# Reshaping a nanobody against RlpA, one substitution at a time

The target is RlpA, an endolytic peptidoglycan transglycosylase from Pseudomonadota; the sequence shown may be only one domain of it.

Target sequence: MIVRAITVACVAFWLASAKGDAAGSCQRGVASFYGRWHHGKRTASGAPFDMNASTAASIRLPLGTMVLVTNLANGRSEVVRINDRGPYVRGRIIDLSQGTARRLGFEQAGLATVTVCVIRKAAAER

Starting nanobody, with residues numbered sequentially along the chain: QVQLVESGGGLVQAGGSLRLSCAASGSTSGILMRGWYRQAPGKQRELVAAIINDGRIYYADSVKGRFTLSRDNAKNTVYLQMNSLKPEDTAVYYCNVIRSQMYWGQGTQVTVSS

Computed backbone of the complex, before any changes:
Amino acid sequence: MIVRAITVACVAFWLASAKGDAAGSCQRGVASFYGRWHHGKRTASGAPFDMNASTAASIRLPLGTMVLVTNLANGRSEVVRINDRGPYVRGRIIDLSQGTARRLGFEQAGLATVTVCVIRKAAAER
Amino acid sequence: QVQLVESGGGLVQAGGSLRLSCAASGSTSGILMRGWYRQAPGKQRELVAAIINDGRIYYADSVKGRFTLSRDNAKNTVYLQMNSLKPEDTAVYYCNVIRSQMYWGQGTQVTVSS
């Protein structure tokens, strides 16, 4: 059985995935938000989701990453912490807390075109 | 499109102070964030302080109460006042802005002797 050779390749995939998290990168895409249906439920970070906090979900960014999110329609910006995983929807790059979407001015529209810039990497474990 | 020039680095004894300046030129309208990062030898670049376009300021926990970020919009310049310096503050300090993308200065060395 040659299963162990495939396992080594999986380690390489993990290292390649980490390259997308570097400070100094920006990505443009569609944001949405999530709110009261998830409020109080455990996030991927282990902390309870607070719909009013400046937090977000990302597929790729490590938990604890700090990003600057800017709504391109109105120029409003918010610093948010990645504390959850998702969205698993083609074309969406980030799901914000409902409070963050309100402060960025797109809660009523439901979606916004944003830039997401990594401003602080997640802390390395010691 | 955005050029950044840092100044004010140098050698100082522990407990001392330095003031860093970063002047921006070129296409400076629409800057979303201005700030400072630092990189010590063998370590990753880390955010020190940043000001976003609405005036809110973020500081890293390790510098809160010792460092003060300020800006002069007329001069397109941000300043980092660094007080009560410690040897662990020794690093190359980089000015940063976010506009359409991130822009970086060339860096200025700060060395704090014990």

Every structure and every outcome below is a structure prediction model's opinion of the interface; nothing here was measured in a lab.

## 1. Arginine 56 to phenylalanine

The first template was the starting nanobody. Its Arg56, in CDR2, formed a salt bridge with the target's Glu78, and its side chain hydrogen-bonded to the backbone of the target's Ser77. The substitution put phenylalanine there.

The mutant was predicted to bind far more weakly, so the template stayed. Phe56 could not be placed with confidence. A likely reason is that an uncharged ring cannot pair with Glu78.

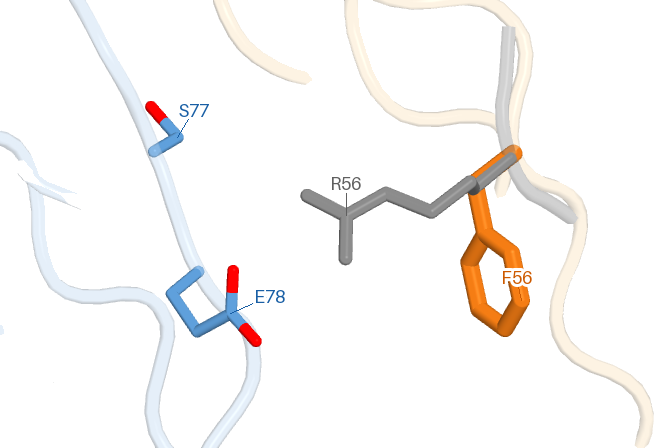
Arginine 56 to phenylalanine near target residues Ser77 and Glu78, with the old side chain gray, the new one orange and the target blue; the mutant is laid onto the earlier pose. Each close-up shows one of several predicted models, with close polar atoms joined by dashes; a bond that most other predictions lack is treated as absent in the text.

## 2. Isoleucine 98 to phenylalanine, with methionine 102 to serine

Both residues sit in CDR3. In the template, Ile98 lay against the target's Leu68 and Cys117, and Met102 against Gly24 and Ile119. This mutant changed both at once.

It came out far behind in the prediction and was dropped. Neither new side chain had a reliable position. Serine is small and polar, which probably suits this greasy patch poorly, but the pair cannot be separated here.

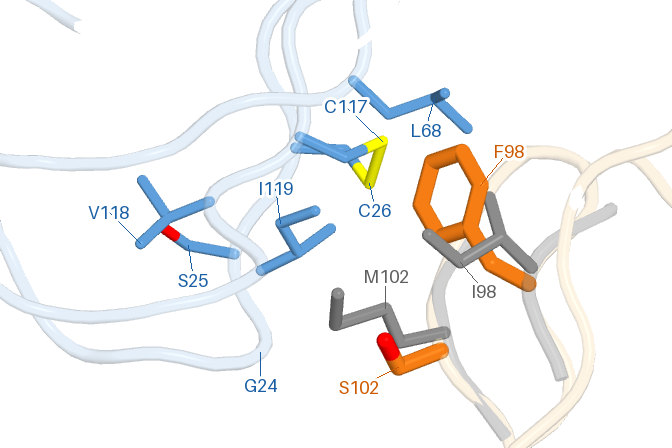
Isoleucine 98 to phenylalanine and methionine 102 to serine, laid onto the earlier pose, with target residues Gly24, Ser25, Cys26, Leu68, Cys117, Val118 and Ile119.

## 3. Arginine 56 to serine

This substitution returned to Arg56, with its salt bridge to Glu78 and its hydrogen bond to the backbone of Ser77, and put in a short, neutral serine.

The predicted loss was large, and the template was kept. Ser56 held no lasting contact with the target, although the binder's Ile52 now reached Leu68. As with phenylalanine, the missing positive charge is the likeliest explanation.

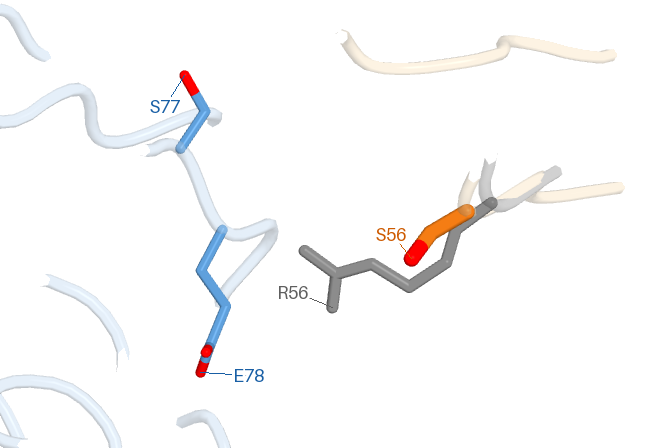
Arginine 56 to serine, with target residues Ser77 and Glu78.

## 4. Leucine 32 to aspartate

Leu32, in CDR1, rested on the target's Thr70. The substitution exchanged it for a negatively charged aspartate.

The modelled interaction became much weaker, and the template did not change. Asp32 had no dependable placement. Charge in a spot that had held a greasy side chain probably carried a cost that no new contact repaid.

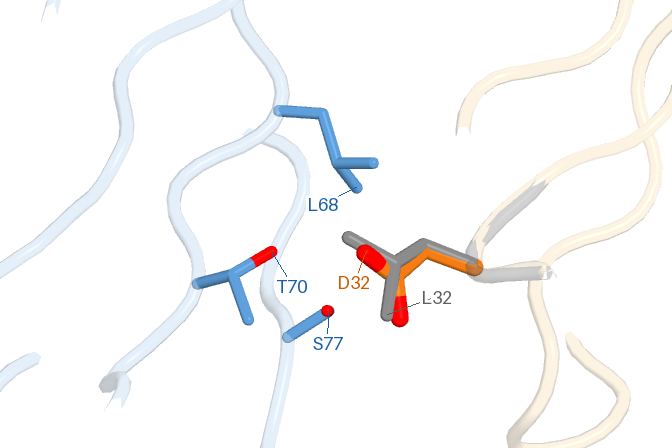
Leucine 32 to aspartate, laid onto the earlier pose, with target residues Leu68, Thr70 and Ser77.

## 5. Aspartate 54 to threonine, with methionine 102 to phenylalanine

Asp54, in CDR2, had no steady contact with the target. Met102 lay against Gly24 and Ile119. The mutant carried both substitutions.

It was predicted to bind more tightly and became the new template. Phe102 touched Gly24, Cys26, Cys117 and Ile119, while Thr54 only grazed Ser77. Ile52 gained Leu68, and Arg56 lost its hydrogen bond to the backbone of Ser77. The larger aromatic ring may have helped by covering more surface, but the trial does not separate it from Thr54.

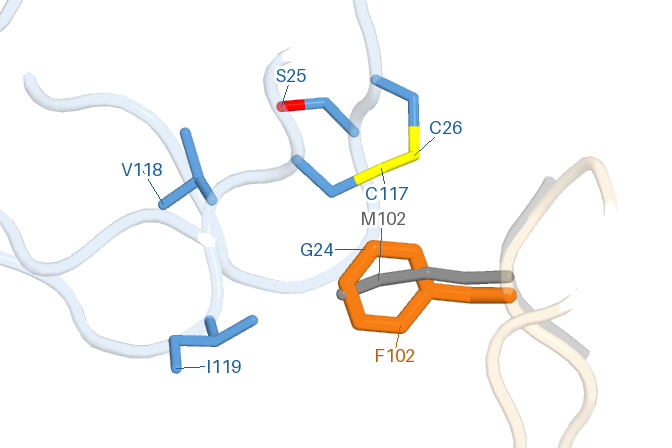
Methionine 102 to phenylalanine, with target residues Gly24, Ser25, Cys26, Cys117, Val118 and Ile119.

## 6. Leucine 32 to isoleucine

Leu32 still sat on Thr70. Here it was exchanged for isoleucine, a side chain of the same size and similar greasiness.

The predicted effect was neutral, so the template was not replaced. Ile32 touched Leu68 as well as Thr70. Met33 also gained Leu68 and Phe102 gained Ser25, while Ile98 let go of Leu68. Such closely matched side chains plausibly do the same job.

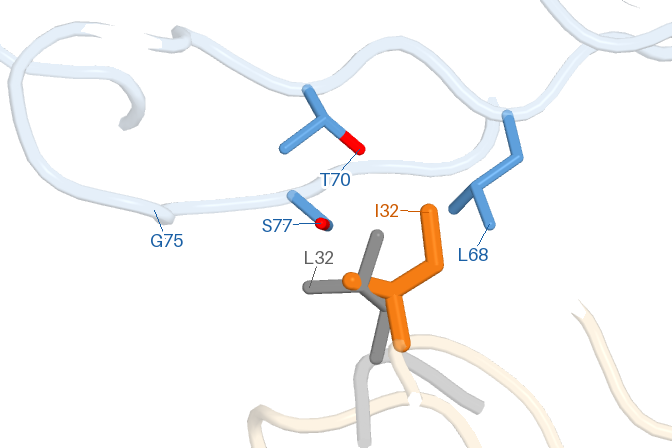
Leucine 32 to isoleucine, with target residues Leu68, Thr70, Gly75 and Ser77.

## 7. Asparagine 53 to phenylalanine, with arginine 56 to lysine

In the template, the side chain of Asn53, in CDR2, hydrogen-bonded to the backbone of the target's Gly75. Arg56 now made only slight contact with Glu78. Both were substituted together.

The double mutant came out behind in the prediction and went no further. Phe53 leaned on Ser77, Lys56 found no stable partner, and Ile52 lost Leu68. Phenylalanine's side chain cannot hydrogen-bond as asparagine's did, which may have contributed, though the two changes were not tested apart.

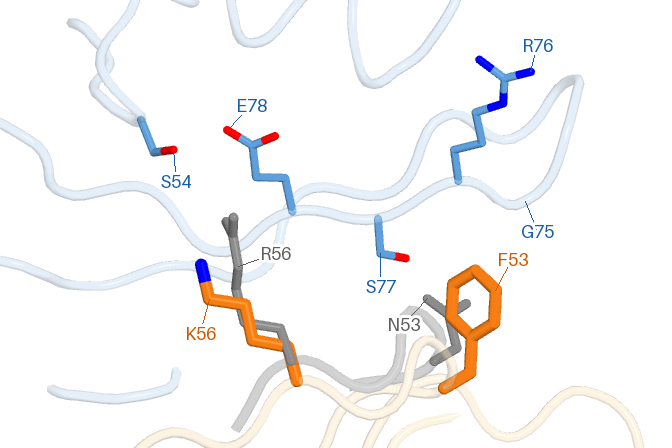
Asparagine 53 to phenylalanine and arginine 56 to lysine, with target residues Ser54, Gly75, Arg76, Ser77 and Glu78.

## 8. Phenylalanine 102 to tryptophan

Phe102 touched Gly24, Cys26, Cys117 and Ile119. Tryptophan kept the aromatic character but added bulk.

The mutant was predicted to bind more weakly, and the template remained. Trp102 met Ala23, Gly24, Val118 and Ile119, giving up both cysteines, and Ile98 lost Leu68. The extra size may have been more than this site could take.

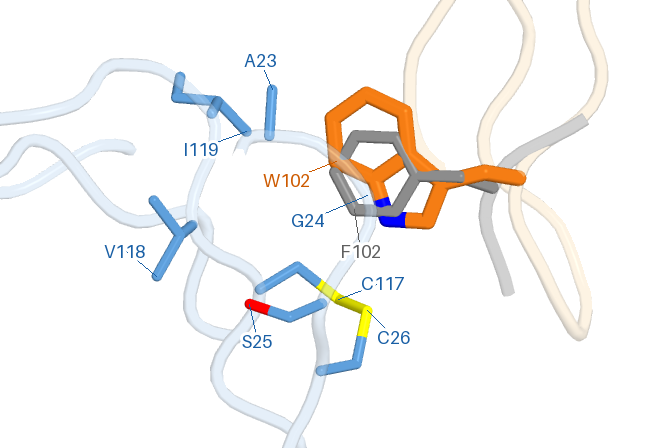
Phenylalanine 102 to tryptophan, with target residues Ala23, Gly24, Ser25, Cys26, Cys117, Val118 and Ile119.

## 9. Phenylalanine 102 to leucine

The same Phe102, with the same four neighbors, was next exchanged for leucine, which is greasy but smaller and not aromatic.

The modelled interaction got weaker, and the template stood. Leu102 touched Ala23, Gly24 and Cys117, but no longer Cys26 or Ile119. A smaller side chain probably filled the space less completely.

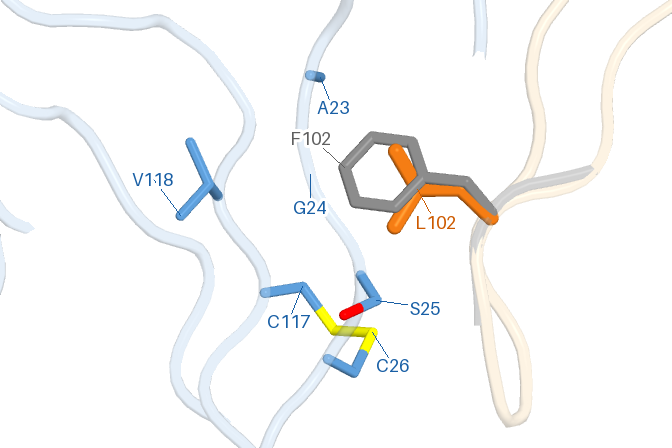
Phenylalanine 102 to leucine, with the old binder laid onto the new pose and target residues Ala23, Gly24, Ser25, Cys26, Cys117 and Val118.

## 10. Isoleucine 98 to methionine

Ile98 bridged Leu68 and Cys117 on the target. Methionine is also greasy, but longer and unbranched.

The result was a predicted loss, and the template was retained. Met98 kept Cys117 but not Leu68, which Leu32 picked up instead. Phe102 lost both Cys26 and Cys117, and Tyr37, a framework residue, lost Ala23. Since both side chains are greasy, the change of shape is the more likely cause.

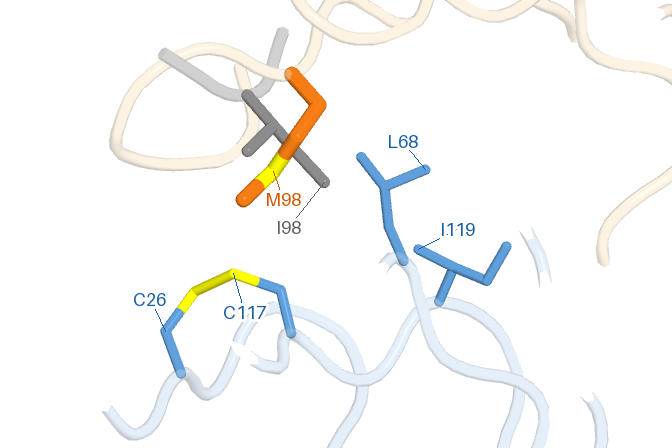
Isoleucine 98 to methionine, with target residues Cys26, Leu68, Cys117 and Ile119.

## 11. Isoleucine 52 to serine

Ile52, in CDR2, rested against the target's Leu68 and Val79. The substitution replaced it with small, polar serine.

This mutant came out ahead in the prediction and became the template. The side chain of Ser52 hydrogen-bonded to the backbone of Ser77 and touched Glu78. Leu32 gained contact with Ser77, including a hydrogen bond from its own backbone, and Met33 gained Leu68. In exchange, Tyr37 lost its packing against Ala23 and Ile119, and Ile98 lost Cys117. Serine's ability to hydrogen-bond, which isoleucine's side chain lacks, is a reasonable explanation.

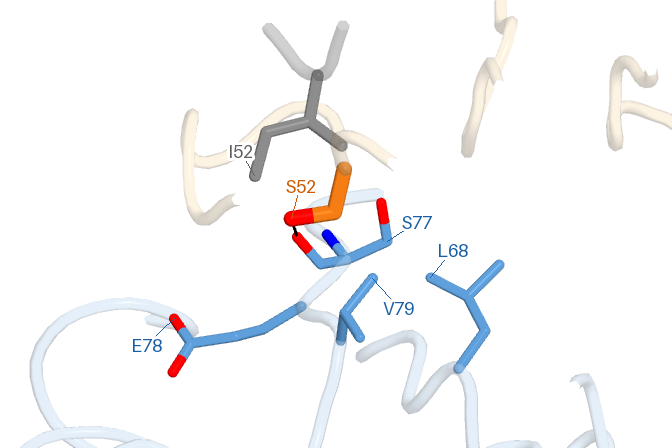
Isoleucine 52 to serine, with target residues Leu68, Ser77, Glu78 and Val79.

## 12. Methionine 33 to valine

Met33, in CDR1, touched Leu68, Val79 and Ile119. Valine is greasy too, but shorter.

The mutant was predicted to bind more weakly, leaving the template in place. Val33 kept Leu68 and Val79 but lost Ile119, and the whole pose moved. Leu32 gained Leu68, Ser52 lost Glu78, and Asn53 lost its packing and its backbone hydrogen bond to Ser77. The shorter side chain may simply have been too small.

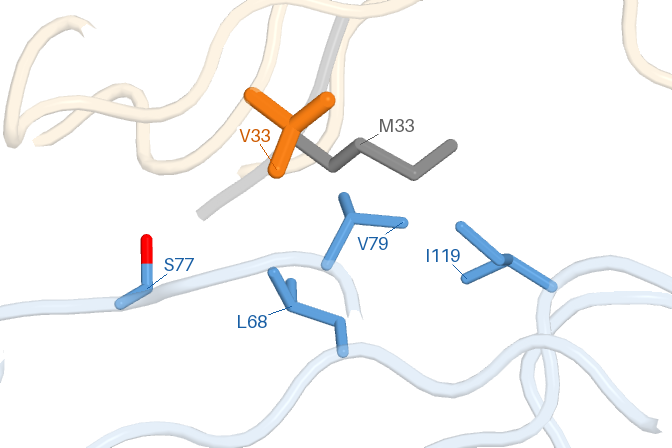
Methionine 33 to valine, with target residues Leu68, Ser77, Val79 and Ile119.

## 13. Asparagine 53 to leucine, with isoleucine 98 to methionine

By now Asn53 was heavily engaged. Its side chain hydrogen-bonded to the backbones of Gly75 and Ser77, its own backbone also bonded to Ser77, and it packed against Arg76 and Ser77. Ile98 rested on Leu68. Both were substituted.

The predicted loss was large, and the double mutant was set aside. Neither new residue was confidently placed. Leucine's side chain cannot hydrogen-bond, a plausible part of the problem, but the shares of the two changes are unknown.

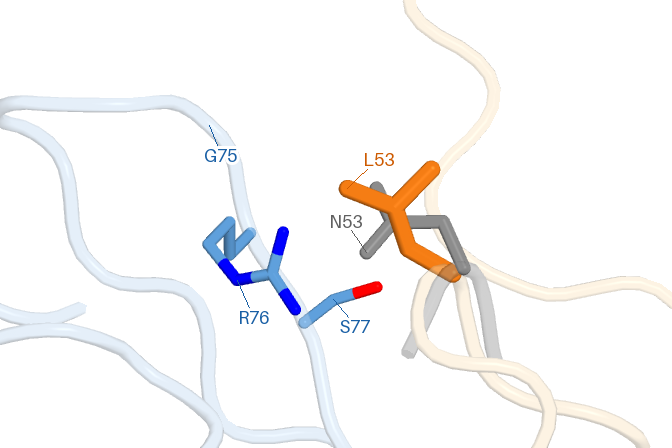
Asparagine 53 to leucine, laid onto the earlier pose, with target residues Gly75, Arg76 and Ser77.

## 14. Arginine 56 to serine, with phenylalanine 102 to histidine

Arg56 had changed partners: it hydrogen-bonded to the target's Ser54 and packed on Glu78 and Arg103, with its positive charge close to that of Arg103. Phe102 touched Ala23, Cys117 and Ile119. The mutant replaced both.

The prediction put it level with the template, which was kept. Ser56 touched Glu78 and Val79, its side chain hydrogen-bonding to the backbone of Val79. His102 kept only Ala23, and Tyr58 lost Val79. A gain at one position may have offset a loss at the other, but this trial alone cannot show it.

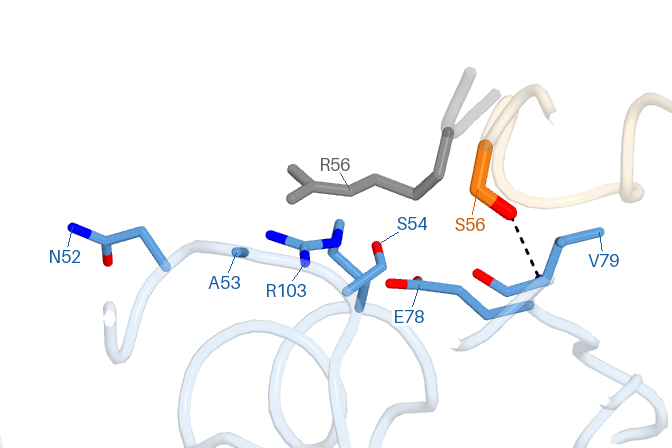
Arginine 56 to serine in the double mutant, with target residues Asn52, Ala53, Ser54, Glu78, Val79 and Arg103.

## 15. Serine 52 to asparagine

Ser52 held the backbone of Ser77 through a side-chain hydrogen bond and touched Glu78. Asparagine is also polar, but larger.

The mutant was predicted to bind far more weakly, and the template stayed. Asn52 kept no firm contact, and the pose moved. Leu32 lost Ser77 altogether and Asn53 lost Arg76, while Gln44 gained a hydrogen bond to Lys121 and Phe102 gained Cys26. Polarity was preserved, so the added size is the likelier culprit.

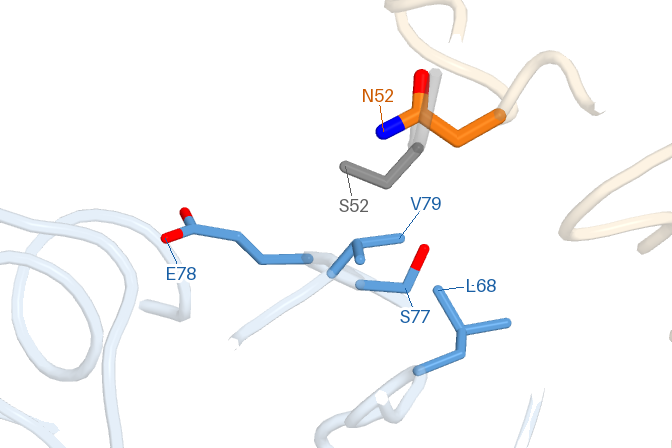
Serine 52 to asparagine, with target residues Leu68, Ser77, Glu78 and Val79.

## 16. Arginine 56 to serine

This mutant made the substitution at position 56 alone. Arg56 still bonded to Ser54 and packed on Glu78 and Arg103, the latter a like charge.

The modelled interaction got stronger, and the mutant became the template. Ser56 touched Glu78, and its side chain hydrogen-bonded to the backbone of Val79; Tyr58 lost Val79. The same swap had looked much worse in the starting design, where Arg56 had a salt bridge to Glu78. Here, relief from the nearby positive charge may explain the difference.

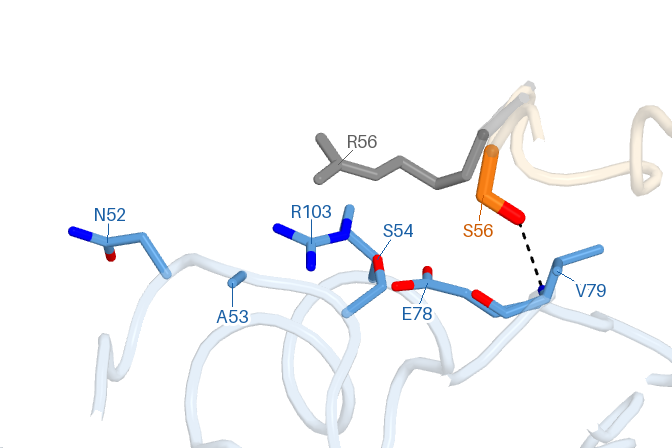
Arginine 56 to serine, with target residues Asn52, Ala53, Ser54, Glu78, Val79 and Arg103.

## 17. Asparagine 53 to tyrosine

Asn53 still had its hydrogen bonds to Gly75 and Ser77 and its packing against Arg76 and Ser77. Tyrosine brought a much larger, aromatic side chain.

The prediction was strongly negative, and the template was unchanged. Tyr53 merely brushed Arg76 and Ser77, and the pose moved. Ser52 lost Ser77 and Glu78, and Leu32 lost its backbone hydrogen bond. Gains by Leu32 on Leu68, Tyr58 on Val79 and Phe102 on Cys26 did not compensate. The ring was probably too bulky here.

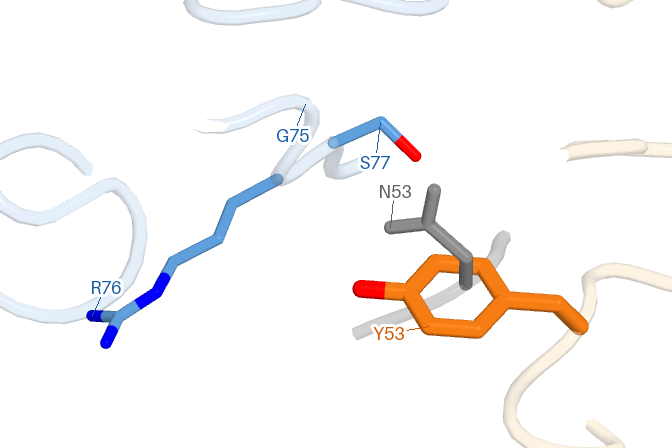
Asparagine 53 to tyrosine, with target residues Gly75, Arg76 and Ser77.

## The final design

The best design was the mutant from trial 16, carrying isoleucine 52 to serine, aspartate 54 to threonine, arginine 56 to serine and methionine 102 to phenylalanine. It is predicted to bind far more tightly than the starting nanobody.

Final nanobody: QVQLVESGGGLVQAGGSLRLSCAASGSTSGILMRGWYRQAPGKQRELVAAISNTGSIYYADSVKGRFTLSRDNAKNTVYLQMNSLKPEDTAVYYCNVIRSQFYWGQGTQVTVSS

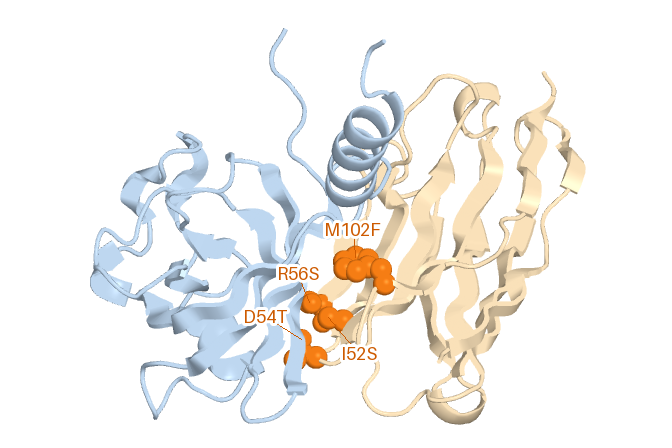
The whole final complex, with the target pale blue, the binder pale orange and the side chains that differ from the start shown as orange spheres.

## What this target wants from a binder

The predictions favor a greasy base beside a compact, polar CDR2. At position 32, leucine and isoleucine were interchangeable, while aspartate was much worse. Position 33 favored methionine over shorter valine. At 98, isoleucine was preferred to methionine; phenylalanine was tried only alongside another change. At 102, phenylalanine did better than tryptophan or leucine, and histidine appeared to cancel the gain that serine 56 gave alone.

In CDR2, the target's Ser77 and its neighbors favor small side chains that can hydrogen-bond. Serine suited position 52, where isoleucine was weaker and asparagine much weaker. Asparagine suited position 53: tyrosine was much worse, and the mutants with phenylalanine or leucine there also lost ground, though each carried a second change. Threonine 54 bonds with Ser77 and Glu78 in the final model, but its own contribution was never isolated.

Position 56 depends on its surroundings. Arginine was favored while it paired with Glu78, and serine once arginine sat near the target's Arg103. The predictions therefore advise against charge at 32, bulk at 52 and 53, and assuming that a substitution rejected in one template will fail in the next.